Student: The target is a bacterial protein containing an Activator of Hsp90 ATPase homologue 1/2-like C-terminal domain. The site spans an aromatic stretch of strand, a helix and nearby loops rich in acidic residues.

The target sequence is: MIKVQVTVNAPIQQVWESYNNPSEIQKWNFASEDWYCPHAESDFVVGGRFSSTMSAKDNSFSFDFSGHFTEIIPDEKLAYHIEDGRNVVVLFSTIGKETHIDCSFEPEHENPEALQQEGWQAILNNFKSYVENKS

The starting 64-residue minibinder is: QPEPEPSPAELERMVRLLRSPTAVDHMEQAIRNSPRLRGWSREQQQEIIERLRRLIQEEHEREQ

Predicted complex (target, then binder):
């Protein structure tokens, strides 16, 4: 599995809520200024479906990032399957007054692993910036 | 009406957009939804996907 991580200067309950709340997901679930997230929805229970719509700002491309939850432990663990079957595990832990996020995901085989890691890390970095600047 | 083949400048723009985080993982859906490309045959769409993947990988390798 490929791993990405970040430490967010916020309490774990706030980080957990911002990570999983669809109205907030729309504000951080991209990492390029050419993209935005016009829609996000989540049935936040084990077996529930989530979907975020990603769109290029010039309207040239769009796709849905979708899947279903396999495990939810509030403030500790989120696990899900992406619609293509890949497993993702997101772990949350407290470090002092901050929250550490460890995300592990199964690689797909069409693209280099380094490119995949860079992409997922960039989104997680954007999440950190969003949480730390929304006060 | 099918759109003409993308110019080199259009391909560069597509590469920049589609190498974006998670877009590269969803390239098939992105191409099928594209107003520019959704009228193409499935075979033409697969060919452009493969070309874009190669271009994205080549660009990434040059940045290493």
């Amino acid at each position: 599995m490929i791993k990405v991580q970040v430490t967010v200067n916020a309490p774990i309950q706030q980080v957990w809520e911002s990570y999983n709340n669809p109205s907030e997901i729309q504000k951080w679930n991209f990492a390029s200024e050419d993209w935005y997230c016009p829609h996000a929805e989540s049935d936040f229970v084990v077996g529930g479906r989530f979907s975020s719509t990603m769109s290029a700002k010039d309207n040239s491309f769009s796709f849905d990032f979708s899947g279903h939850f396999t495990e939810i432990i509030p403030d500790e663990k989120l696990a899900y399957h992406i619609e293509d079957g890949r497993n993702v595990v997101v772990l949350f832990s407290t470090i002092g007054k901050e929250t550490h996020i460890d995300c592990s995901f199964e690689p797909e085989h069409e693209n280099p692993e380094a490119l995949q890691q860079e992409g997922w890390q960039a989104i997680l970095n954007n999440f950190k910036s969003y949480v730390e600047n929304k006060s | 009406q099918p759109e003409p083949e993308p110019s080199p400048a259009e391909l560069e723009r597509m590469v920049r957009l589609l190498r974006s985080p998670t877009a590269v993982d969803h390239m098939e859906q992105a191409i099928r939804n594209s107003p520019r490309l959704r009228g193409w045959s499935r075979e033409q769409q697969q060919e452009i996907i493969e070309r874009l993947r190669r271009l994205i990988q080549e660009e990434h390798e040059r940045e290493q």

How do they meet?

Tutor: All the structures and binding outcomes here are computed rather than measured. The binder's first two helices surround target F61, and the loop between them reaches target W35 and I123. Helix 2 also covers target F63, while helix 3 lies along the target from E110 to E118.

Student: The first trial is D25→M in helix 2, where the aspartate forms a salt bridge with target R86 and sits near target E108. How would you categorise the swap?

Tutor: As strongly affinity-reducing in the prediction, so the starting design remains the parent, the one that swaps are made on. Methionine nestles against target F63, F65, W120 and I123, and the binder's loop contacts rearrange. That packing apparently cannot replace the charge pair.

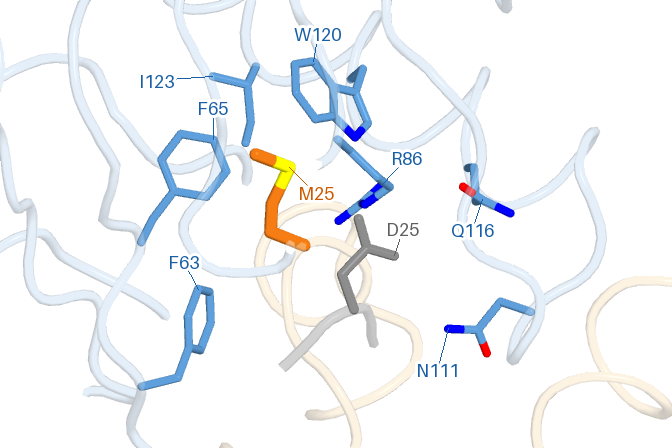
D25→M is shown with the old side chain in gray, the new one in orange and target residues, including F63, R86 and W120, in blue. Here and below, any dashes link polar atoms that lie close in one sampled model; the discussion ignores those that don't recur across predictions.

Student: Binder H60, in helix 3, touches target A114 and L115 and hydrogen-bonds to E118. Does H60→F undermine what the parent does well?

Tutor: No, it is predicted to build on it, and this becomes the parent. Phenylalanine keeps the packing without the hydrogen bond, while binder R19 picks up target L115 and a salt bridge to E118. A less polar ring may suit this hydrophobic patch.

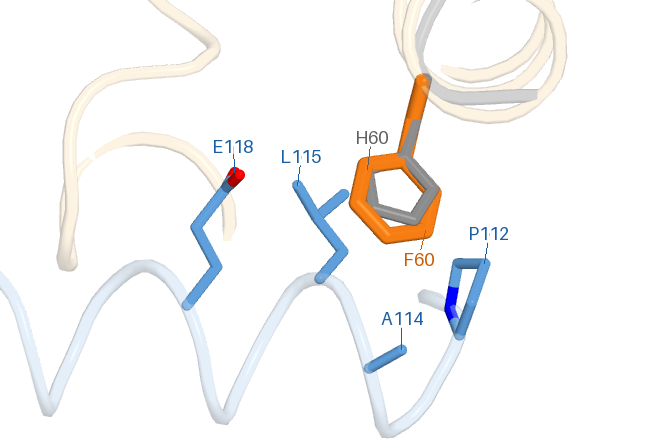
H60→F is shown with target P112, A114, L115 and E118.

Student: Suppose we take I31→W in helix 2, where isoleucine only grazes target F61. Would that be an upgrade?

Tutor: No, a large predicted downgrade. Tryptophan does rest on target F61, but binder P21 loses target I123. The bulky ring may disturb how the binder sits.

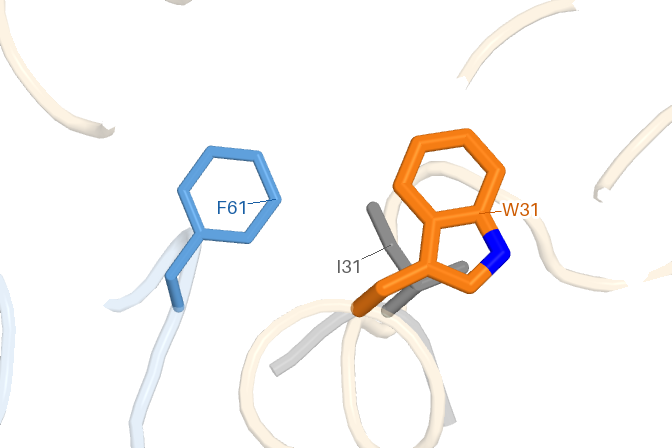
I31→W is shown beside target F61.

Student: In helix 1, L17 touches target D34 and F61 and makes a backbone hydrogen bond to W35, while binder R19 meets target L115 and E118. Is L17→E/R19→M better, worse or the same as the parent?

Tutor: Far worse, by prediction. The glutamate still reaches target W35 and F61 but brings negative charge close to D34 and D58. Methionine keeps target L115 and loses the salt bridge. Both changes look electrostatically costly, though their shares cannot be separated.

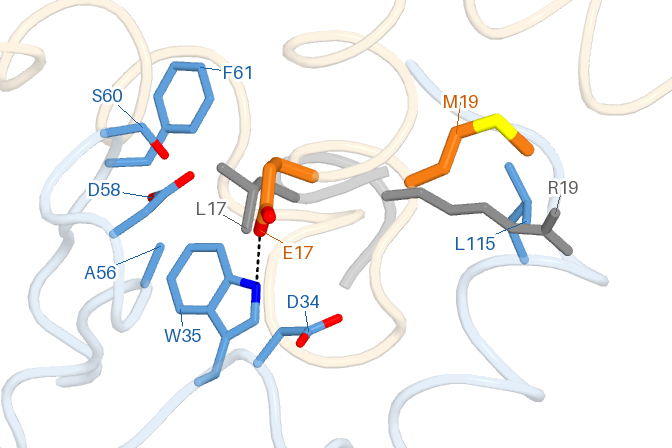
L17→E/R19→M is shown with target D34, W35, D58, F61 and L115.

Student: R13→I replaces a helix 1 arginine that pairs with target D58. Does it enhance affinity, reduce it or leave it alone?

Tutor: It reduces predicted affinity. Isoleucine finds no lasting partner on the target, so the missing salt bridge is the likely cost.

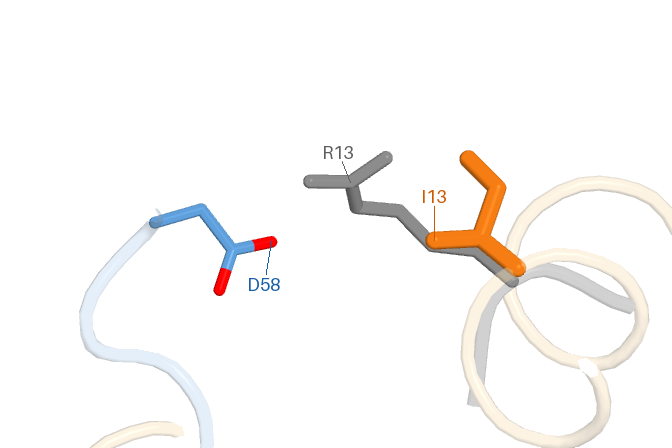
R13→I is shown with target D58.

Student: Binder N33, in helix 2, hydrogen-bonds to the backbone of target S62. Does N33→S undermine the parent?

Tutor: Yes, modelled binding weakens. Serine bonds to the same residue's backbone, so the contacts do not explain the loss.

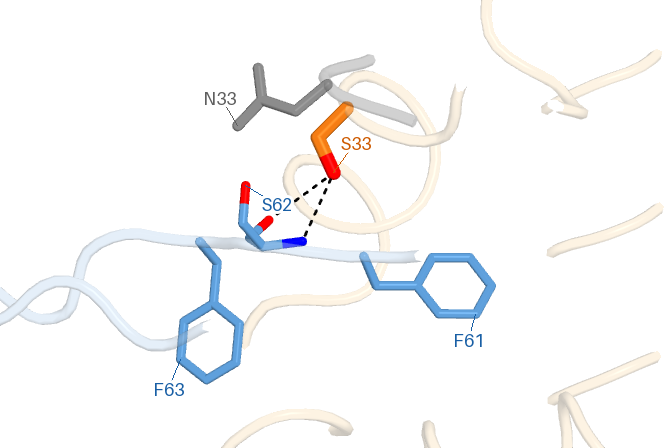
N33→S is shown with target F61, S62 and F63.

Student: Binder R19 still meets target L115 and E118, and Q57 in helix 3 touches target P112 and bonds to the backbone of E110. Would R19→Y/Q57→M be an upgrade?

Tutor: No, a computed downgrade. Tyrosine keeps target L115 and methionine keeps P112, but the salt bridge and hydrogen bond disappear. Either polar loss could contribute.

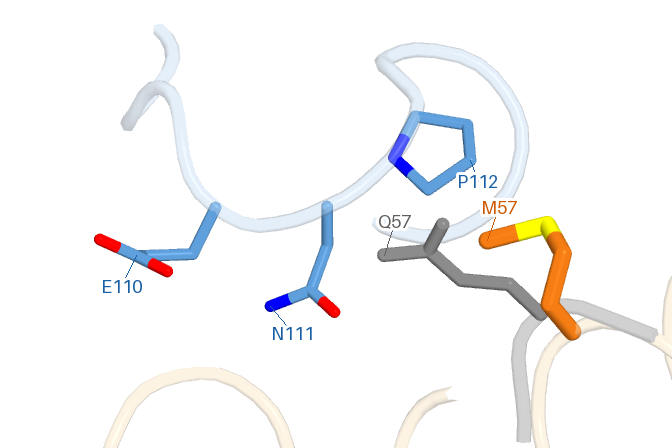
Q57→M is shown with target E110, N111 and P112.

Student: L18 in helix 1 leans on target F61. How does L18→I compare with the parent?

Tutor: It is predicted to bind worse. Isoleucine also touches target F61, so the contacts offer no clear cause. Branching next to the backbone may suit this helix less well.

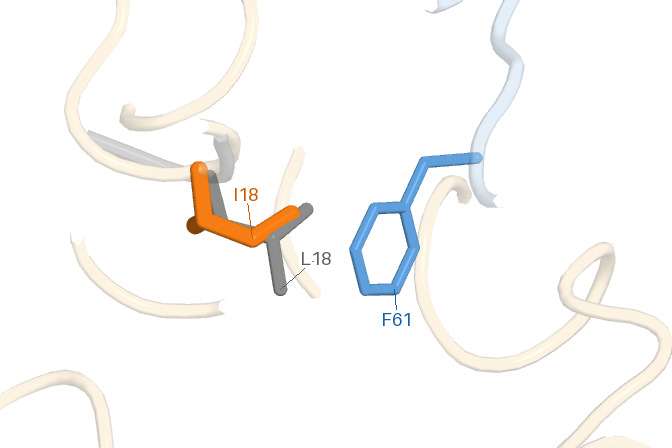
L18→I is shown beside target F61.

Student: R13→V returns to the binder arginine paired with target D58. Which category does it fall in?

Tutor: Affinity-reducing, as modelled. Valine makes no stable target contact; elsewhere, binder F60 gains target E118 and binder R19 leaves target L115. Together with the isoleucine result, this suggests that the charge pair matters.

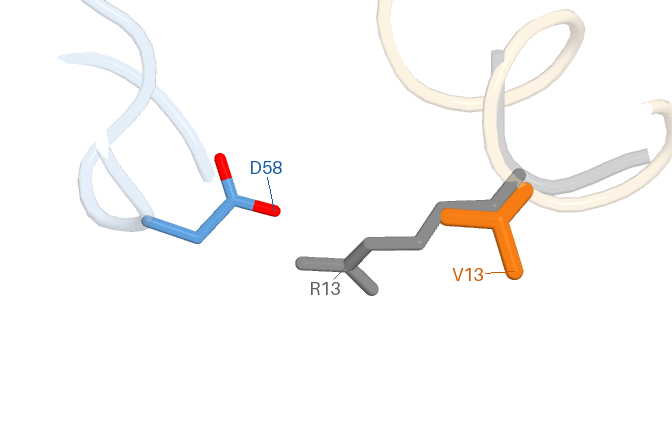
R13→V is shown with target D58.

Student: Q29 in helix 2 lies against target F63 and hydrogen-bonds to the backbone of D64. Does Q29→I undercut the parent?

Tutor: Yes, predicted binding falls sharply. Isoleucine only brushes target S62 and F63, and binder N33 and Q57 lose their bonds to the target backbone too. Some packing appears elsewhere, but glutamine's amide probably helps hold the helix in place along the strand.

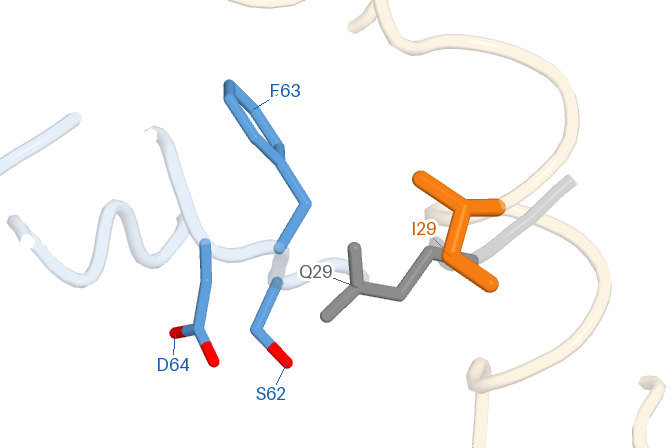
Q29→I is shown with target S62, F63 and D64.

Student: S20 in the binder's loop touches target W35, and binder F60 covers target A114 and L115. Suppose we take S20→A/F60→W. Is that an upgrade?

Tutor: Yes, a predicted upgrade, and both swaps enter the parent. Alanine stays on target W35. Tryptophan spreads across target P112, A114, L115 and E118, hydrogen-bonding to the last, although binder R19 loses its contacts and Q57 its hydrogen bond. The wider coverage may help, but neither swap can be credited alone.

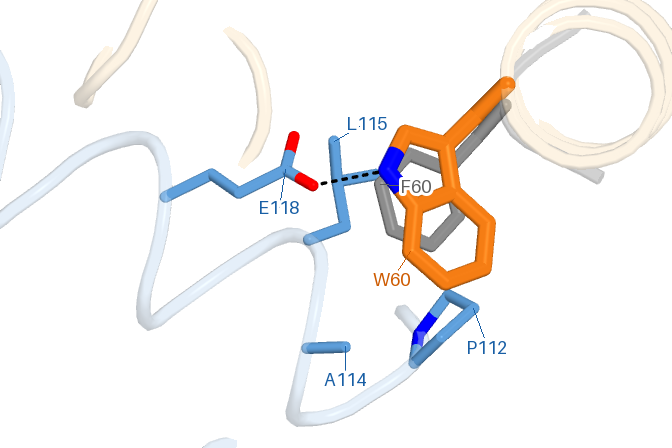
F60→W is shown with target P112, A114, L115 and E118.

Student: In this parent, R19 has no persistent target contact. Is R19→Y alone better, worse or the same?

Tutor: Worse, in the prediction. Tyrosine reaches target L115, and the binder gains contacts with target N111, W120 and A122, which leaves the decline unexplained. Possibly positive charge is useful near this acidic surface even without a fixed partner.

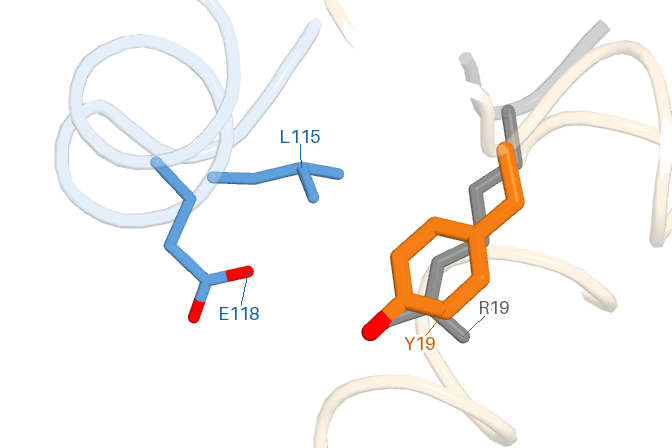
R19→Y is shown with target L115 and E118.

Student: Binder loop residue P21 sits against target A31, G119 and I123, while binder W60 covers target P112, A114, L115 and E118. How would you classify P21→G/W60→H?

Tutor: As about neutral for computed affinity, so the parent stays. Glycine makes only glancing contacts, and histidine keeps just target A114 and L115. Meanwhile binder R19 pairs with target E118, and binder T22 settles on target W120 and I123, which may compensate.

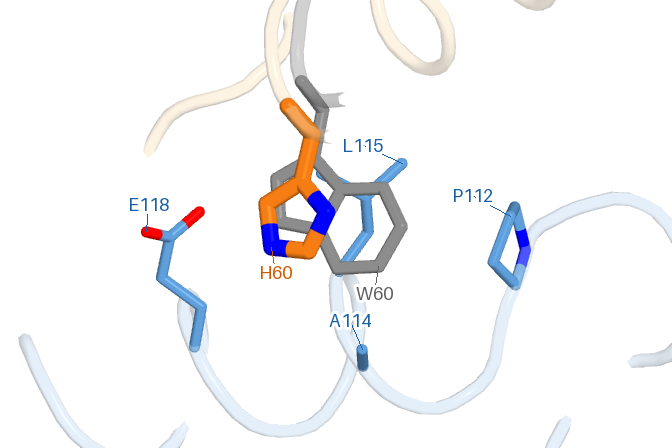
W60→H is shown with target P112, A114, L115 and E118.

Student: Binder D25 pairs with target R86, near the like charge of E108. Does D25→E undermine that arrangement?

Tutor: No, it builds on it, improving predicted binding, and is carried forward. Glutamate keeps the salt bridge, lies against target E108 and Q116, and hydrogen-bonds to W120. Binder V24 also gains a backbone bond to target N111, though some packing against target F63 and F65 goes. The extra methylene probably lets the same charge reach more partners.

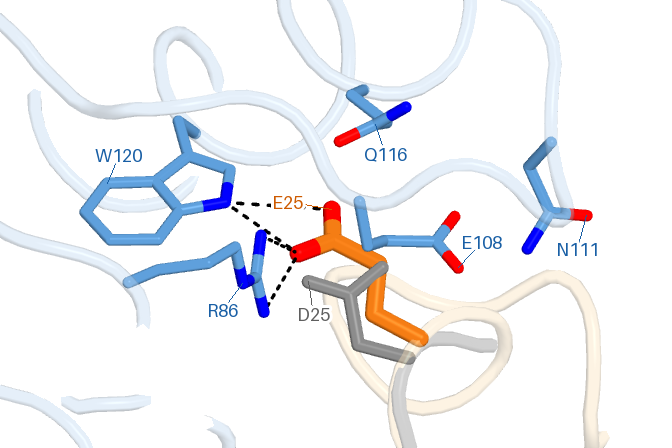
D25→E is shown with target R86, E108, N111, Q116 and W120.

Student: Binder S34, just after helix 2, touches target F61 and bonds to the backbone of target S60. Binder W60 now rests on target P112, A114 and L115. Would S34→A/W60→F be an upgrade?

Tutor: No, more of a wash in the model, and neither swap is kept. Alanine retains target F61 without the hydrogen bond, and phenylalanine gives up target P112. New contacts from binder V24 to target L115 and binder N33 to target S62 may offset those losses.

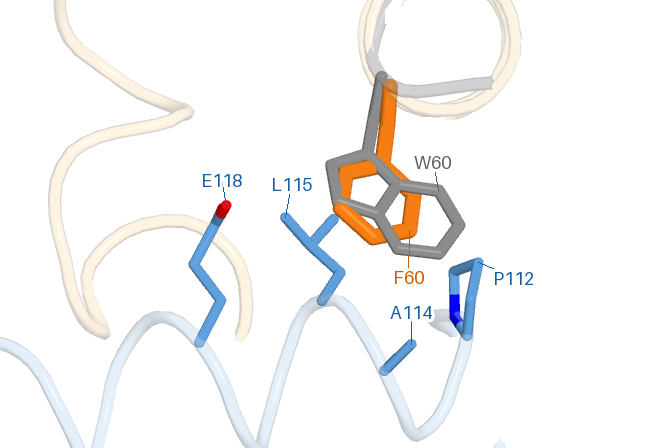
W60→F is shown with target P112, A114, L115 and E118.

Student: The parent's R19 now pairs with target E118, and its W60 covers the same patch as before. Is R19→Y/W60→F better, worse or the same?

Tutor: Expected binding is worse. Tyrosine trades the salt bridge for contact with target L115, and phenylalanine keeps only A114 and L115. Tyrosine is the likelier cause, since it also hurts on its own in an earlier parent.

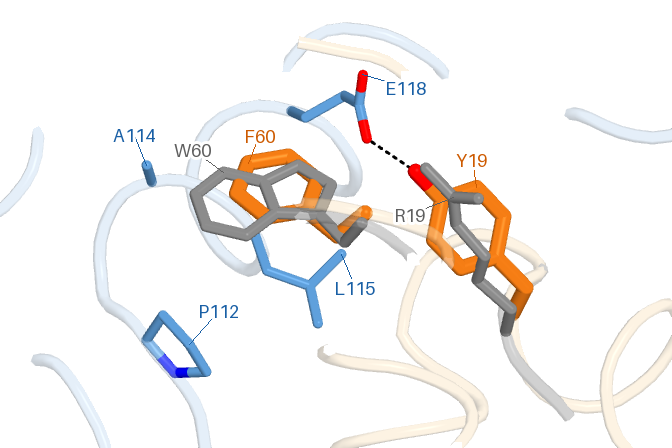
R19→Y/W60→F is shown with target P112, A114, L115 and E118.

Student: Binder E25 engages target R86, E108, Q116 and W120. What is the category for E25→R?

Tutor: Strongly affinity-reducing, by prediction. Arginine forms salt bridges with target D84 and E110 but puts positive charge beside R86. The binder also loses its hydrogen bonds to target W120 and N111. Repulsion and disrupted neighbouring contacts plausibly outweigh the new pairs.

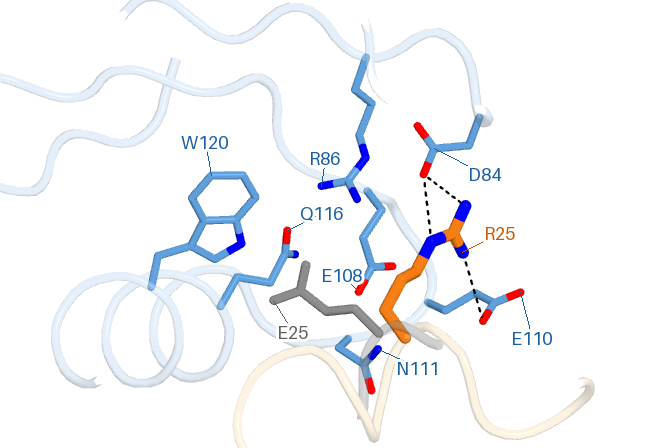
E25→R is shown with target D84, R86, E108, E110 and W120.

Student: Binder Q57 now just rests against target P112. Does Q57→V undermine the parent?

Tutor: No, it keeps pace in predicted binding, though the parent retains glutamine. Valine also touches target P112. With the hydrogen bond to target E110 already absent, there may be little to lose.

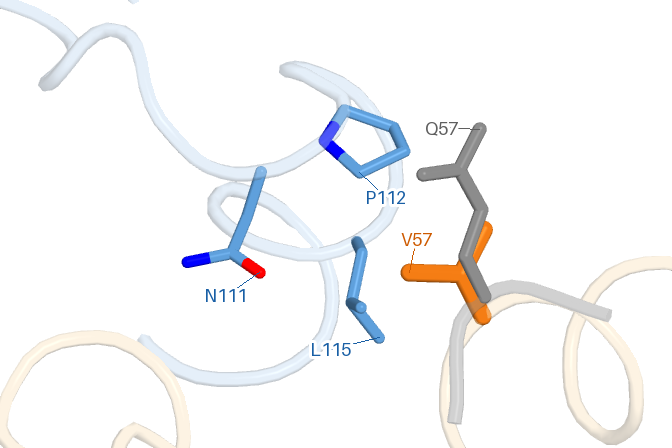
Q57→V is shown with target N111, P112 and L115.

Student: Binder I31 contacts target F61 in this parent. Would I31→M be a step up?

Tutor: No, a predicted step down. Methionine keeps target F61, but binder A23 loses target W35 and F63, despite gains elsewhere. As with tryptophan, a different shape here may shift the binder's seating.

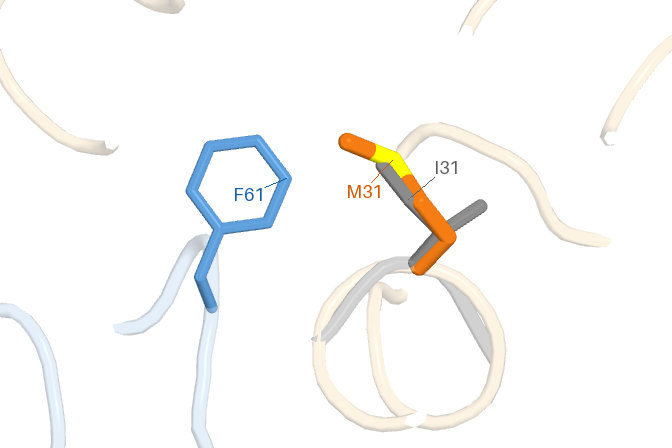
I31→M is shown beside target F61.

Student: Which design is best overall?

Tutor: The one carrying S20→A/D25→E/H60→W relative to the start. It is predicted to bind far better than the starting design, with a confidently modelled interface.

Its sequence is: QPEPEPSPAELERMVRLLRAPTAVEHMEQAIRNSPRLRGWSREQQQEIIERLRRLIQEEWEREQ

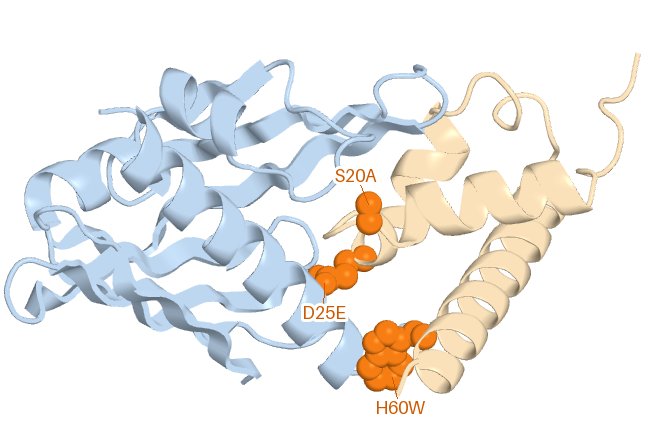
The final complex is shown with the target in pale blue, the binder in pale orange and the side chains that differ from the start as orange spheres.

Student: What does this target want from a binder?

Tutor: The predictions favor hydrophobic packing around target F61, supplied by binder M14, L17, L18, A30 and I31. Shape seems to matter there: leucine beats isoleucine at 18, and isoleucine beats methionine and tryptophan at 31. Binder A20 and A23 sit against target W35. At binder position 60, phenylalanine or tryptophan suits the patch around target A114 and L115, although tryptophan's advantage is never isolated.

They also favor locally matched polar groups. Binder position 25 does best with an acid, preferably glutamate, facing target R86 and W120. Arginines at binder 13 and 19 complement target D58 and E118, while binder Q29 and N33 offer amides to the target strand's backbone. Binder position 57 looks more tolerant, accepting valine.

The predictions argue against positive charge beside target R86, probably against an acid near target D34 and D58, and against trading the favored polar residues for hydrophobic ones, even when that adds packing.